# Side-chain swaps in a nanobody against ribosomal protein eL30

The target is the archaeal large ribosomal subunit protein eL30.

Target sequence: MVPKKRSQSAMSSIDTSRKKIKEFDIDTNIKVAYKTGKIIYGKKQVLKELRQNPFKMLIIANNCPKELENQLNYYNSLMKNKLFIYKYKGSSWDLGLACAKPYMISVIGVIDSGDSDLLSLRAN

Starting nanobody, numbered sequentially rather than by an antibody scheme: DVQLVESGGGLVQPGGSLRLSCAASESIFSTHPPAWYRQGPGEQRELVAVIFLDGDIAYADSVKGRFTISRDNAKNMVYLLMSNLRPEDTAVYYCNRLKGGPWGQGTQVTVSS

In silico complex, binder last:
Amino acid sequence: MVPKKRSQSAMSSIDTSRKKIKEFDIDTNIKVAYKTGKIIYGKKQVLKELRQNPFKMLIIANNCPKELENQLNYYNSLMKNKLFIYKYKGSSWDLGLACAKPYMISVIGVIDSGDSDLLSLRAN
Amino acid sequence: DVQLVESGGGLVQPGGSLRLSCAASESIFSTHPPAWYRQGPGEQRELVAVIFLDGDIAYADSVKGRFTISRDNAKNMVYLLMSNLRPEDTAVYYCNRLKGGPWGQGTQVTVSS
């Protein structure tokens, strides 16, 4: 077996870019997920549920507080880093709007992606 | 097995309009949100528009304000009205339910001057 090299990472990055000629429409997929699946919103609820680990993935805002990100990574390390955490390009304000909530949201947990393609982000 | 027949595609100039139709052989949209997808040259199939079961609608960002999805429950039909068409809208258009399959033949939309 040939060990993975840094040049392999560059090739993976190129392949990912080519497959996304059009950007993945994450805001639409978040809406599909909460309309047809199940999403947990916010720091308190996500951290409360993490001990049972019902999540298929997490989405965190670009400005997610470092302390919260550290807590999430700590829990993930206890799960052998099997929990996929996707970093949303927008702020917590933008993530709140994507979830149709009138408040800022730093993290959401996807329990059931429903009919969305959110879980395709994990295939990278 | 559900059969899906898309129609209404064609060749149109930029800024033009087309109305796509989707006929389903069975009533699948009462339990699954009807949706339109498209696949352009060298691209993966992408969601364009959907009507959720509660009547709410979502559009891909690239088509918001230009495309309108609608349905006729009595006829088991789903439509896509496309306005102000651009060359980048060129694709084969498919109807289905969300996260659907199997797929019909689709209908080709070509936007070219």
């Amino acid at each position: 077996m040939v060990p993975k090299k840094r040049s392999q990472s560059a090739m993976s990055s190129i392949d990912t870019s080519r497959k996304k000629i059009k950007e993945f429409d994450i805001d639409t997929n978040i809406k599909v997920a909460y309309k047809t699946g199940k999403i947990i919103y916010g720091k308190k609820q996500v951290l409360k549920e993490l001990r049972q680990n019902p999540f298929k993935m997490l989405i965190i805002a670009n400005n997610c507080p470092k302390e919260l990100e550290n807590q999430l990574n700590y829990y993930n390390s206890l799960m052998k880093n099997k929990l996929f955490i996707y970093k949303y390009k927008g702020s917590s304000w933008d993530l709140g709007l994507a979830c149709a909530k009138p408040y800022m949201i730093s993290v959401i947990g996807v329990i059931d992606s429903g009919d969305s393609d959110l879980l395709s982000l994990r295939a990278n | 097995d559900v059969q899906l027949v898309e129609s209404g595609g064609g060749l149109v100039q930029p800024g033009g309009s087309l109305r796509l139709s989707c006929a389903a052989s069975e009533s699948i949209f009462s339990t699954h949100p009807p949706a339109w997808y498209r696949q352009g040259p060298g691209e993966q199939r992408e969601l364009v528009a959907v009507i959720f079961l509660d009547g709410d609608i979502a559009y891909a960002d690239s088509v918001k304000g230009r495309f309108t999805i609608s349905r006729d429950n009595a006829k088991n039909m789903v439509y896509l009205l496309m306005s102000n068409l651009r060359p980048e809208d060129t694709a084969v258009y498919y109807c289905n339910r969300l996260k659907g399959g199997p797929w019909g033949q689709g209908t080709q939309v070509t936007v070219s001057s």

Every structure here is a computed model, and every binding outcome is a prediction drawn from those models rather than a measurement.

## CDR1 and the CDR2 backbone

Does Pro33Asn/Ile57Thr do anything to binding at all? Yes, it strengthens predicted binding over the starting design. In the binder's CDR1, Pro33 has no lasting contact with the target, while Asn33 just grazes the target's Thr36 and Asp115. In CDR2, position 57 makes a backbone hydrogen bond to target Lys31 as either isoleucine or threonine.

Removing proline may let the loop settle differently, and threonine may suit an exposed site better than the greasier isoleucine. Since the swaps arrive together, neither can claim the gain. Both carry forward, and this variant becomes the current lead.

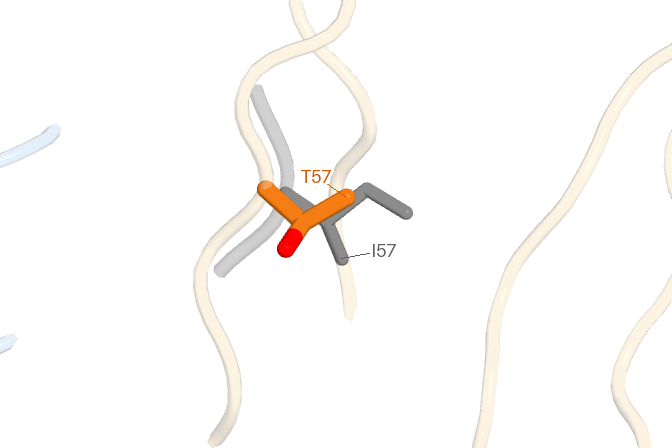
Ile57Thr, with the old side chain in gray and the new one in orange; target residues, blue in close-ups, are too distant to appear here. These views use one predicted model apiece and draw its polar contacts as dashes; the discussion ignores those that don't recur across predictions.

Would the Tyr59Thr variant bind the target less well than the current lead? No, it is predicted to bind better. Binder position 59 makes a backbone hydrogen bond to target Thr28 before and after the swap, so the contacts don't explain the gain. One possibility is that threonine, which branches close to the main chain and favors extended strands, helps hold this stretch in shape for that bond. Thr59 joins the current lead.

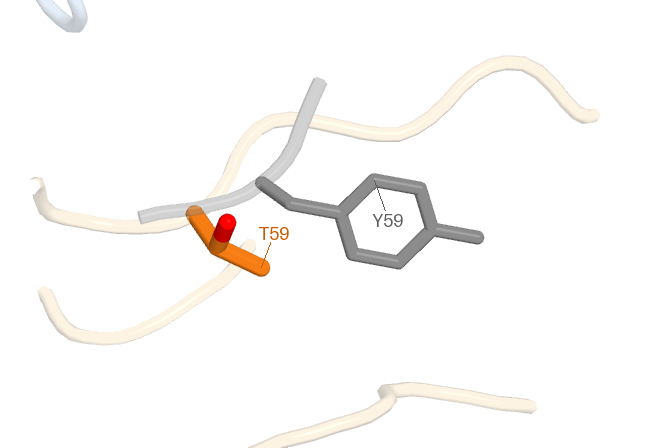
Tyr59Thr in the binder, with no target residue near enough to draw.

## Position 52 in CDR2

How does Phe52Leu look for binding? Poor: predicted binding deteriorates sharply. The binder's Phe52 rests against target Lys31, Val32, Lys35 and Thr36, a helical patch where valine and the hydrocarbon stems of the lysines offer a ring plenty of nonpolar surface. With leucine, the model finds no dependable placement for the binder. Leucine is hydrophobic too, so the loss suggests that the ring's size and flat shape matter.

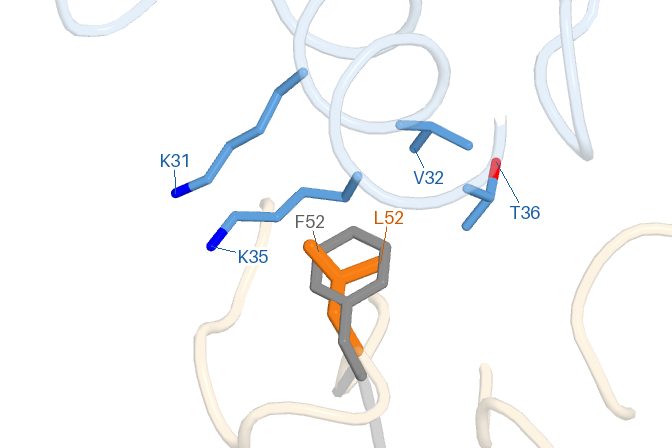
Phe52Leu beside the target's Lys31, Val32, Lys35 and Thr36.

Would you expect the Phe52Asn variant to bind less well than the current lead? Yes, much weaker binding is expected. Asparagine puts a short, polar amide where the ring covered the target helix, and the binder's position becomes uncertain. The amide probably can't span the same surface, and shedding its water to sit against target Val32 would be costly.

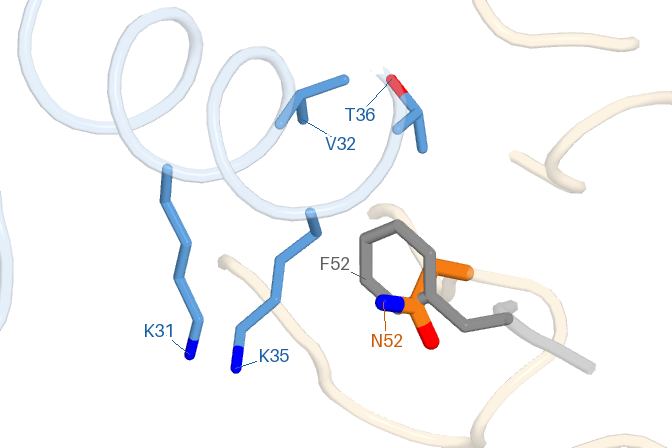
Phe52Asn, shown with target residues Lys31, Val32, Lys35 and Thr36.

Does Phe52Gln make this nanobody a weaker binder? Yes, a far weaker one, according to the prediction. Glutamine reaches one carbon farther than asparagine, yet no reliable arrangement of the complex emerges once the ring's contacts are given up. Taken together, these replacements suggest that neither greasiness nor reach alone can stand in for a broad aromatic face. The current lead keeps Phe52.

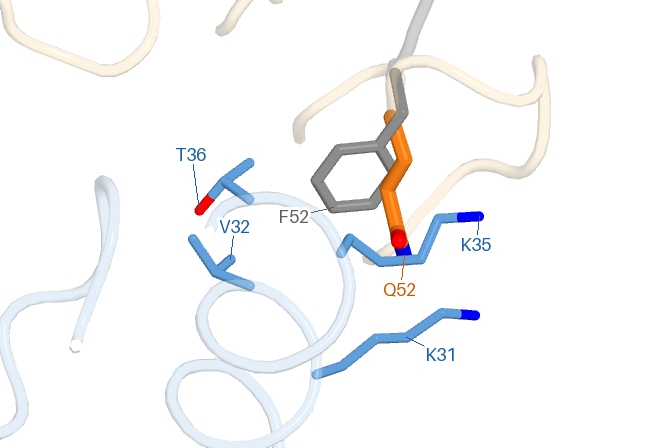
Phe52Gln laid onto the earlier design's pose, with the target's Lys31, Val32, Lys35 and Thr36.

## Positions 32 and 34 in CDR1

Does His32Asn/Pro34Ala do anything to binding? Yes, it strengthens it in the model. Neither binder position holds a steady contact with the target before or after, so direct interactions offer no explanation.

The effect may be indirect. Proline restricts the backbone and lacks an amide hydrogen, so alanine could let the end of CDR1 sit more comfortably against the rest of the nanobody. Asn32 could just as well contribute, and both swaps pass into the current lead.

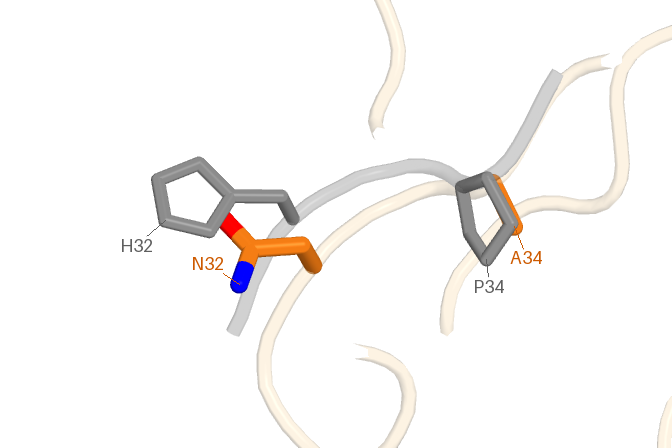
His32Asn/Pro34Ala in the binder, with no target residue within drawing distance.

## CDR2 and CDR3 side chains and their neighbors

Would the Asp56Tyr variant bind less well than the current lead? Yes, it is predicted to bind far less well. The binder's Asp56 forms salt bridges with target Lys31 and Lys35 and also lies snugly against Lys35. Tyrosine removes the negative charge and adds a bulky ring, and the modelled complex loses its definition. A compact acid seems well matched to these positively charged neighbors, though this swap can't separate lost charge from added bulk. Asp56 stays.

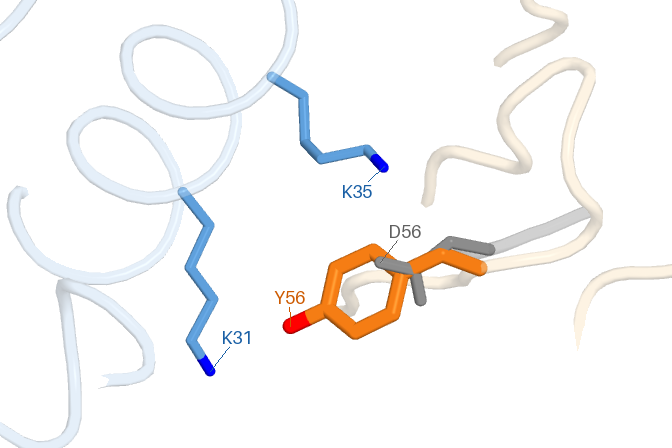
Asp56Tyr next to the target's Lys31 and Lys35.

How does Thr57Ser/Leu98Tyr look for binding? Poor, with a large drop in predicted binding. In the current lead, Thr57 makes its backbone hydrogen bond to target Lys31, and Leu98 in the binder's CDR3 leans on target Asp115. The variant can't be placed with confidence, so its new contacts are unknown.

Serine lacks threonine's methyl group and may loosen the strand, while tyrosine may be too large for the space leucine fills. Either could be responsible, and neither is kept.

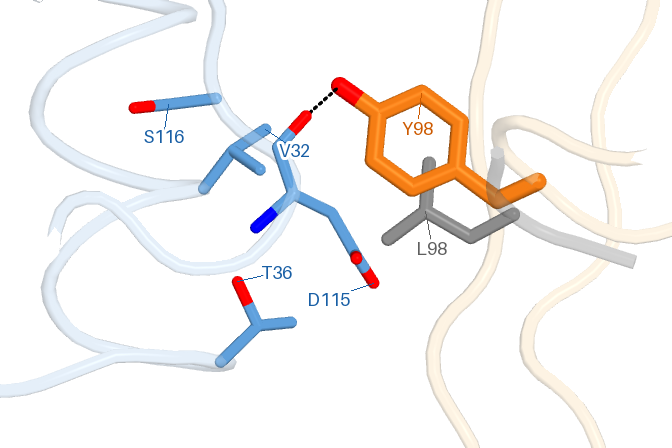
Leu98Tyr among target residues Val32, Thr36, Asp115 and Ser116.

Would you anticipate weaker binding from Thr57Val/Leu98Asp than from the current lead? Yes, weaker binding is predicted. The binder's Val57 preserves the backbone hydrogen bond to target Lys31, as one might expect from a residue shaped like threonine. The visible change is at binder position 98, where leucine's close fit against target Asp115 gives way to a negative charge near another negative charge. Repulsion is a plausible cause, although valine may share the blame. The current lead stands.

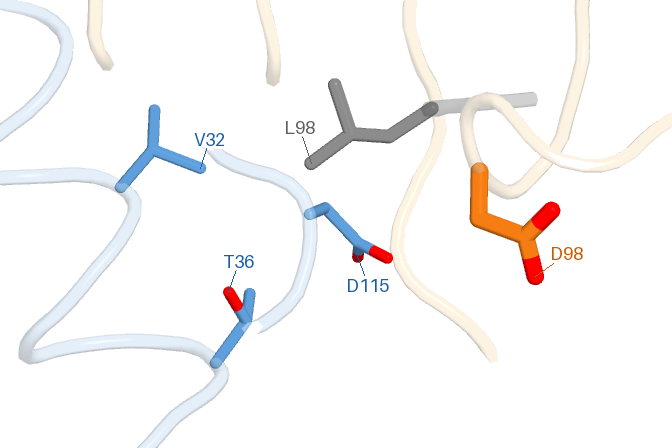
Leu98Asp with the target's Val32, Thr36 and Asp115.

Does Asn33Gln/Lys99Arg make this a weaker binder? Yes, it is computed to be weaker. The binder's Asn33 only skims target Thr36 and Asp115, whereas the longer Gln33 settles against Thr36. Binder Arg99 keeps lysine's contact with target Asp115 and adds a hydrogen bond to the backbone of target Gly114.

Those contacts look like gains and don't account for the result. Holding the larger side chains still, or stripping water from them, may cost more than the new interactions return. The current lead retains Asn33 and Lys99.

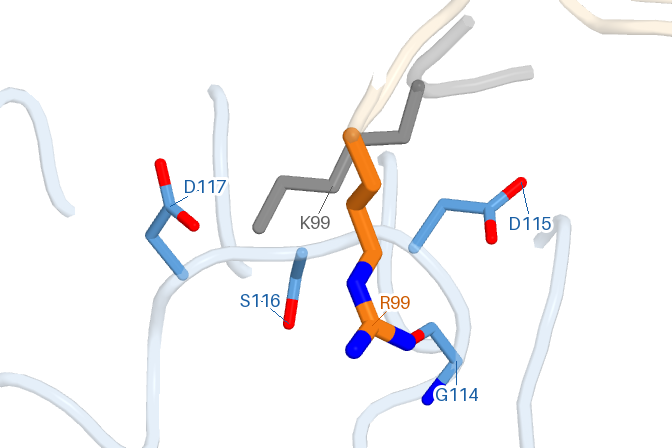
Lys99Arg alongside target residues Gly114, Asp115, Ser116 and Asp117.

Does Asp56Ser/Leu98Ile have any effect on binding? Yes, it greatly weakens predicted binding. Serine can't reproduce the salt bridges from binder Asp56 to target Lys31 and Lys35, and isoleucine changes the shape of the side chain that meets target Asp115. The model no longer settles on a trustworthy complex.

Both a large and a small neutral replacement for Asp56 now accompany steep losses, which points toward the charge. Isoleucine's share remains unknown, and both swaps are dropped.

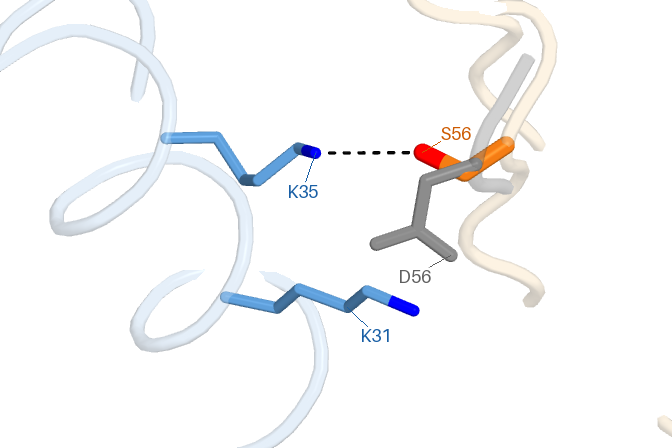
Asp56Ser near Lys31 and Lys35 of the target.

Would the Leu98Tyr/Lys99Arg variant bind less well than the current lead? Yes, much less well, the model predicts. The binder's Leu98 and Lys99 both nestle against target Asp115, and replacing them leaves the binding geometry unresolved.

Suspicion falls mainly on Tyr98, since it also appears in Thr57Ser/Leu98Tyr, which fares similarly, while Arg99 allows a defined complex when paired with Gln33. That remains an inference, because tyrosine is not tested alone. The current lead's CDR3 is unchanged.

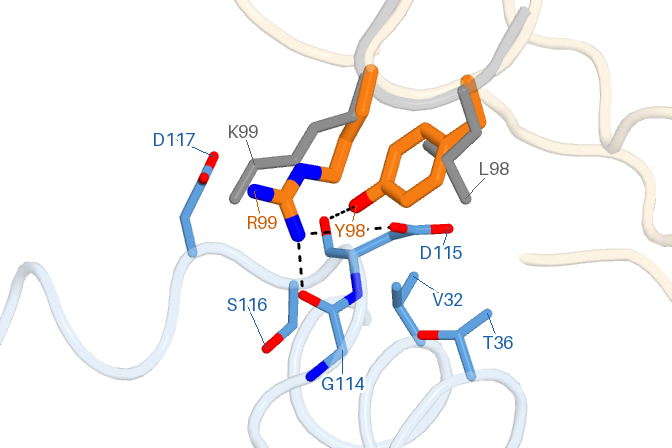
Leu98Tyr/Lys99Arg with target Val32, Thr36 and the stretch from Gly114 to Asp117.

How does Thr59Leu/Leu98Asn look for binding? Poor: modelled binding falls a long way. The binder's Leu59 still makes the backbone hydrogen bond to target Thr28, but Asn98 only brushes target Asp115, where leucine sat firmly.

The looser contact may matter, and it suggests that avoiding a negative charge at position 98 is not enough. Losing threonine's strand preference at position 59 could hurt as well. The effects can't be separated, and neither swap carries forward.

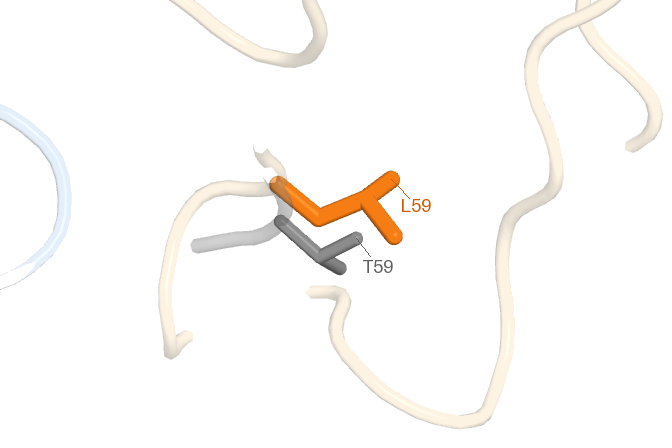
Thr59Leu in the binder, with no target residue close enough to show.

## Around CDR1 and along CDR2

Would you expect Asn32Asp/Thr59Tyr to bind less well than the current lead? Yes, weaker binding is expected. Binder position 32 still has no persistent target contact, and position 59 keeps its backbone hydrogen bond to target Thr28, so the contacts give no reason. The direction does agree with the earlier gain from Tyr59Thr, which this variant undoes. The new charge at position 32 may also play a part, and the current lead keeps Asn32 and Thr59.

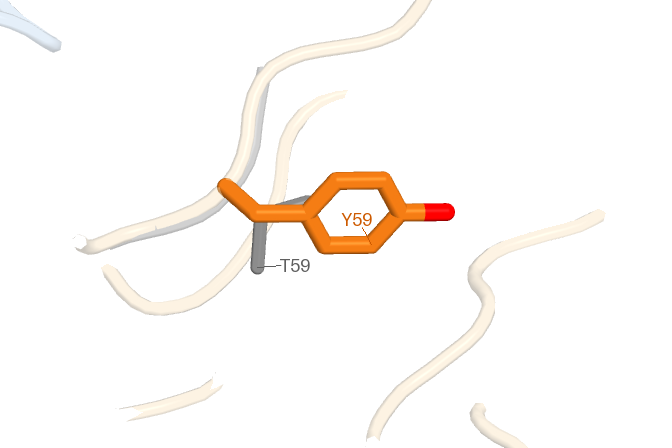
Thr59Tyr in the binder, without any target residue in drawing range.

Does Ala58Trp make this nanobody a weaker binder? Yes, it is predicted to be far weaker. The binder's Ala58 tucks its methyl group against target Lys31, between two residues that make backbone hydrogen bonds to the target. With tryptophan, the model can't seat the binder reliably. The large double ring probably has no room where the chains come so close. Ala58 stays.

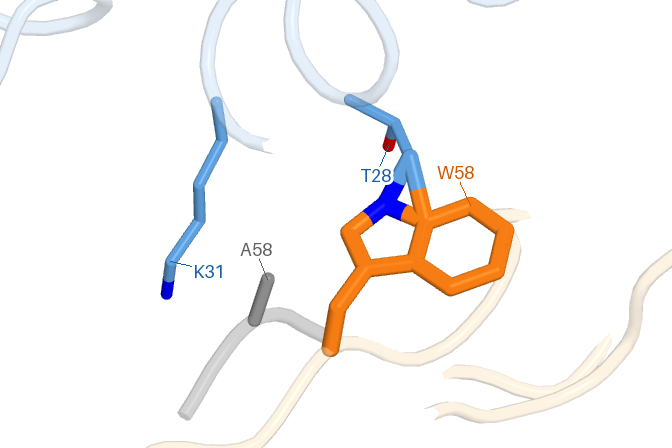
Ala58Trp beside the target's Thr28 and Lys31.

Does Asn33Pro/Thr59Tyr change binding at all? Yes, it weakens predicted binding substantially. Both swaps restore starting residues, yet the contacts hardly change. The binder's Pro33 grazes target Thr36 and Asp115 just as Asn33 does, and Tyr59 keeps the backbone hydrogen bond to target Thr28. Binder Leu98 even gains a contact with target Val32.

None of that explains the loss. It is larger than for Asn32Asp/Thr59Tyr, hinting that proline at position 33 is unfavorable, perhaps through the shape of CDR1. Both swaps are left behind.

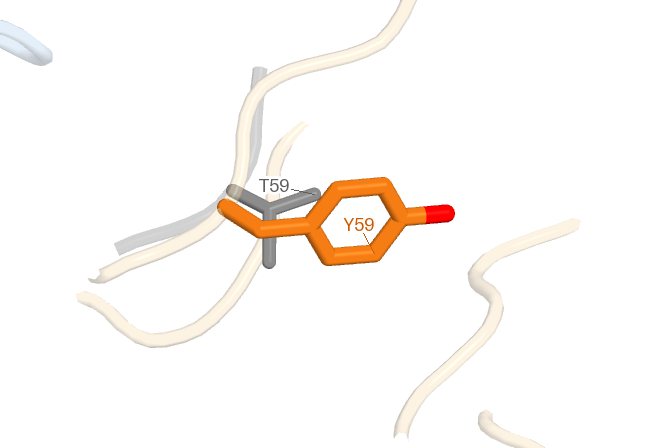
The Thr59Tyr swap of this variant, with no target residue near enough to include.

Would the Phe52Tyr/Asp56Tyr variant bind less well than the current lead? Yes, its predicted binding is far weaker. In the current lead, Phe52 lies against target Val32 and Lys35, while Asp56 pairs with the charges of target Lys31 and Lys35. With tyrosine at both sites, the binder has no convincing position on the target.

Asp56Tyr causes a large loss by itself, so it could account for this result. Whether position 52 tolerates a hydroxyl on its ring stays an open question, and neither swap is adopted.

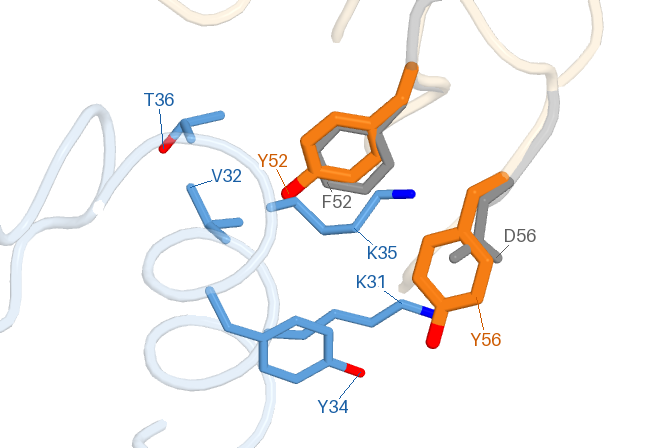
Phe52Tyr/Asp56Tyr laid onto the earlier design's pose, with target Lys31, Val32, Tyr34, Lys35 and Thr36.

How does Ala58Glu look for binding? Poor: predicted binding drops steeply. Where the binder's alanine touches only target Lys31, glutamate presses on both Thr28 and Lys31 and forms a salt bridge with the lysine. The added contacts don't explain the loss. As with tryptophan, the site may simply be too tight, and one salt bridge may not repay the cost of squeezing in a charged group. The current lead keeps Ala58.

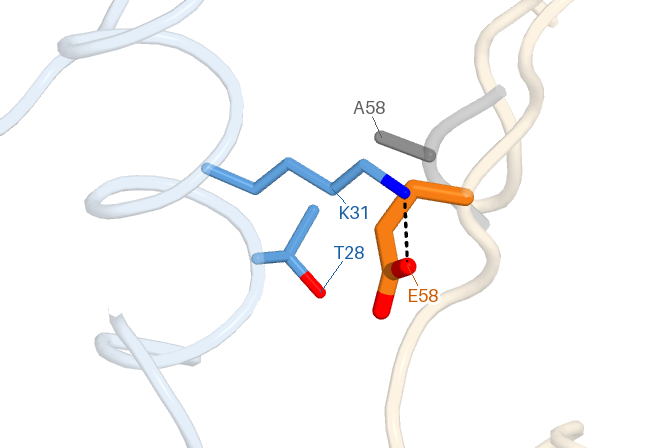
Ala58Glu with target residues Thr28 and Lys31.

## The interface as a whole

The best design overall is His32Asn/Pro33Asn/Pro34Ala/Ile57Thr/Tyr59Thr. It is predicted to bind far better than the starting nanobody, and its interface is modelled with confidence.

Final sequence: DVQLVESGGGLVQPGGSLRLSCAASESIFSTNNAAWYRQGPGEQRELVAVIFLDGDTATADSVKGRFTISRDNAKNMVYLLMSNLRPEDTAVYYCNRLKGGPWGQGTQVTVSS

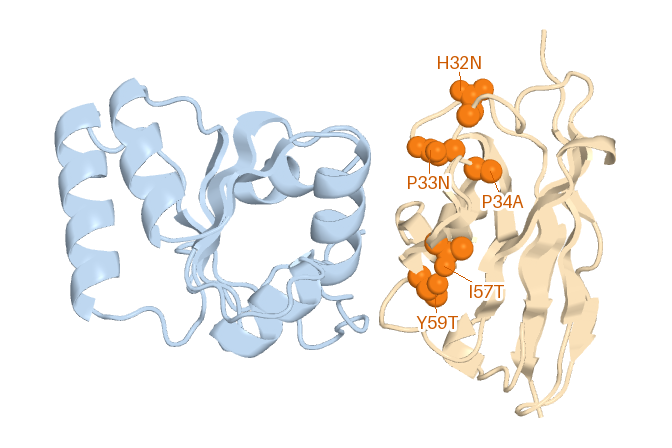
The whole final complex, with the target in pale blue, the binder in pale orange and side chains that differ from the start as orange spheres.

The predictions favor a binder whose CDR2 fits closely along the target helix from Thr28 to Lys35. That means a phenylalanine ring at position 52 over target Val32 and Lys35, a compact acid at 56 pairing with target Lys31 and Lys35, and a very small side chain at 58. Binder positions 57 and 59 bond through the backbone. Threonine is favored over tyrosine at 59, while Thr57 and the proline-free CDR1 are supported only in combined swaps.

In CDR3, the models favor keeping Leu98 and Lys99 against target Asp115, though each is only ever changed alongside another residue. Binder Asp54 forms a salt bridge with target Lys35, and framework Glu43 and Glu46 do the same with target Lys22, but no variant tests them.

The predictions argue against losing the ring at binder position 52, neutralizing 56 or enlarging 58, and more tentatively against a bulky or polar residue at 98. They also warn against chasing contacts for their own sake: here, an extra hydrogen bond or salt bridge can come with weaker predicted binding, while the gains come from swaps that leave the contacts nearly unchanged.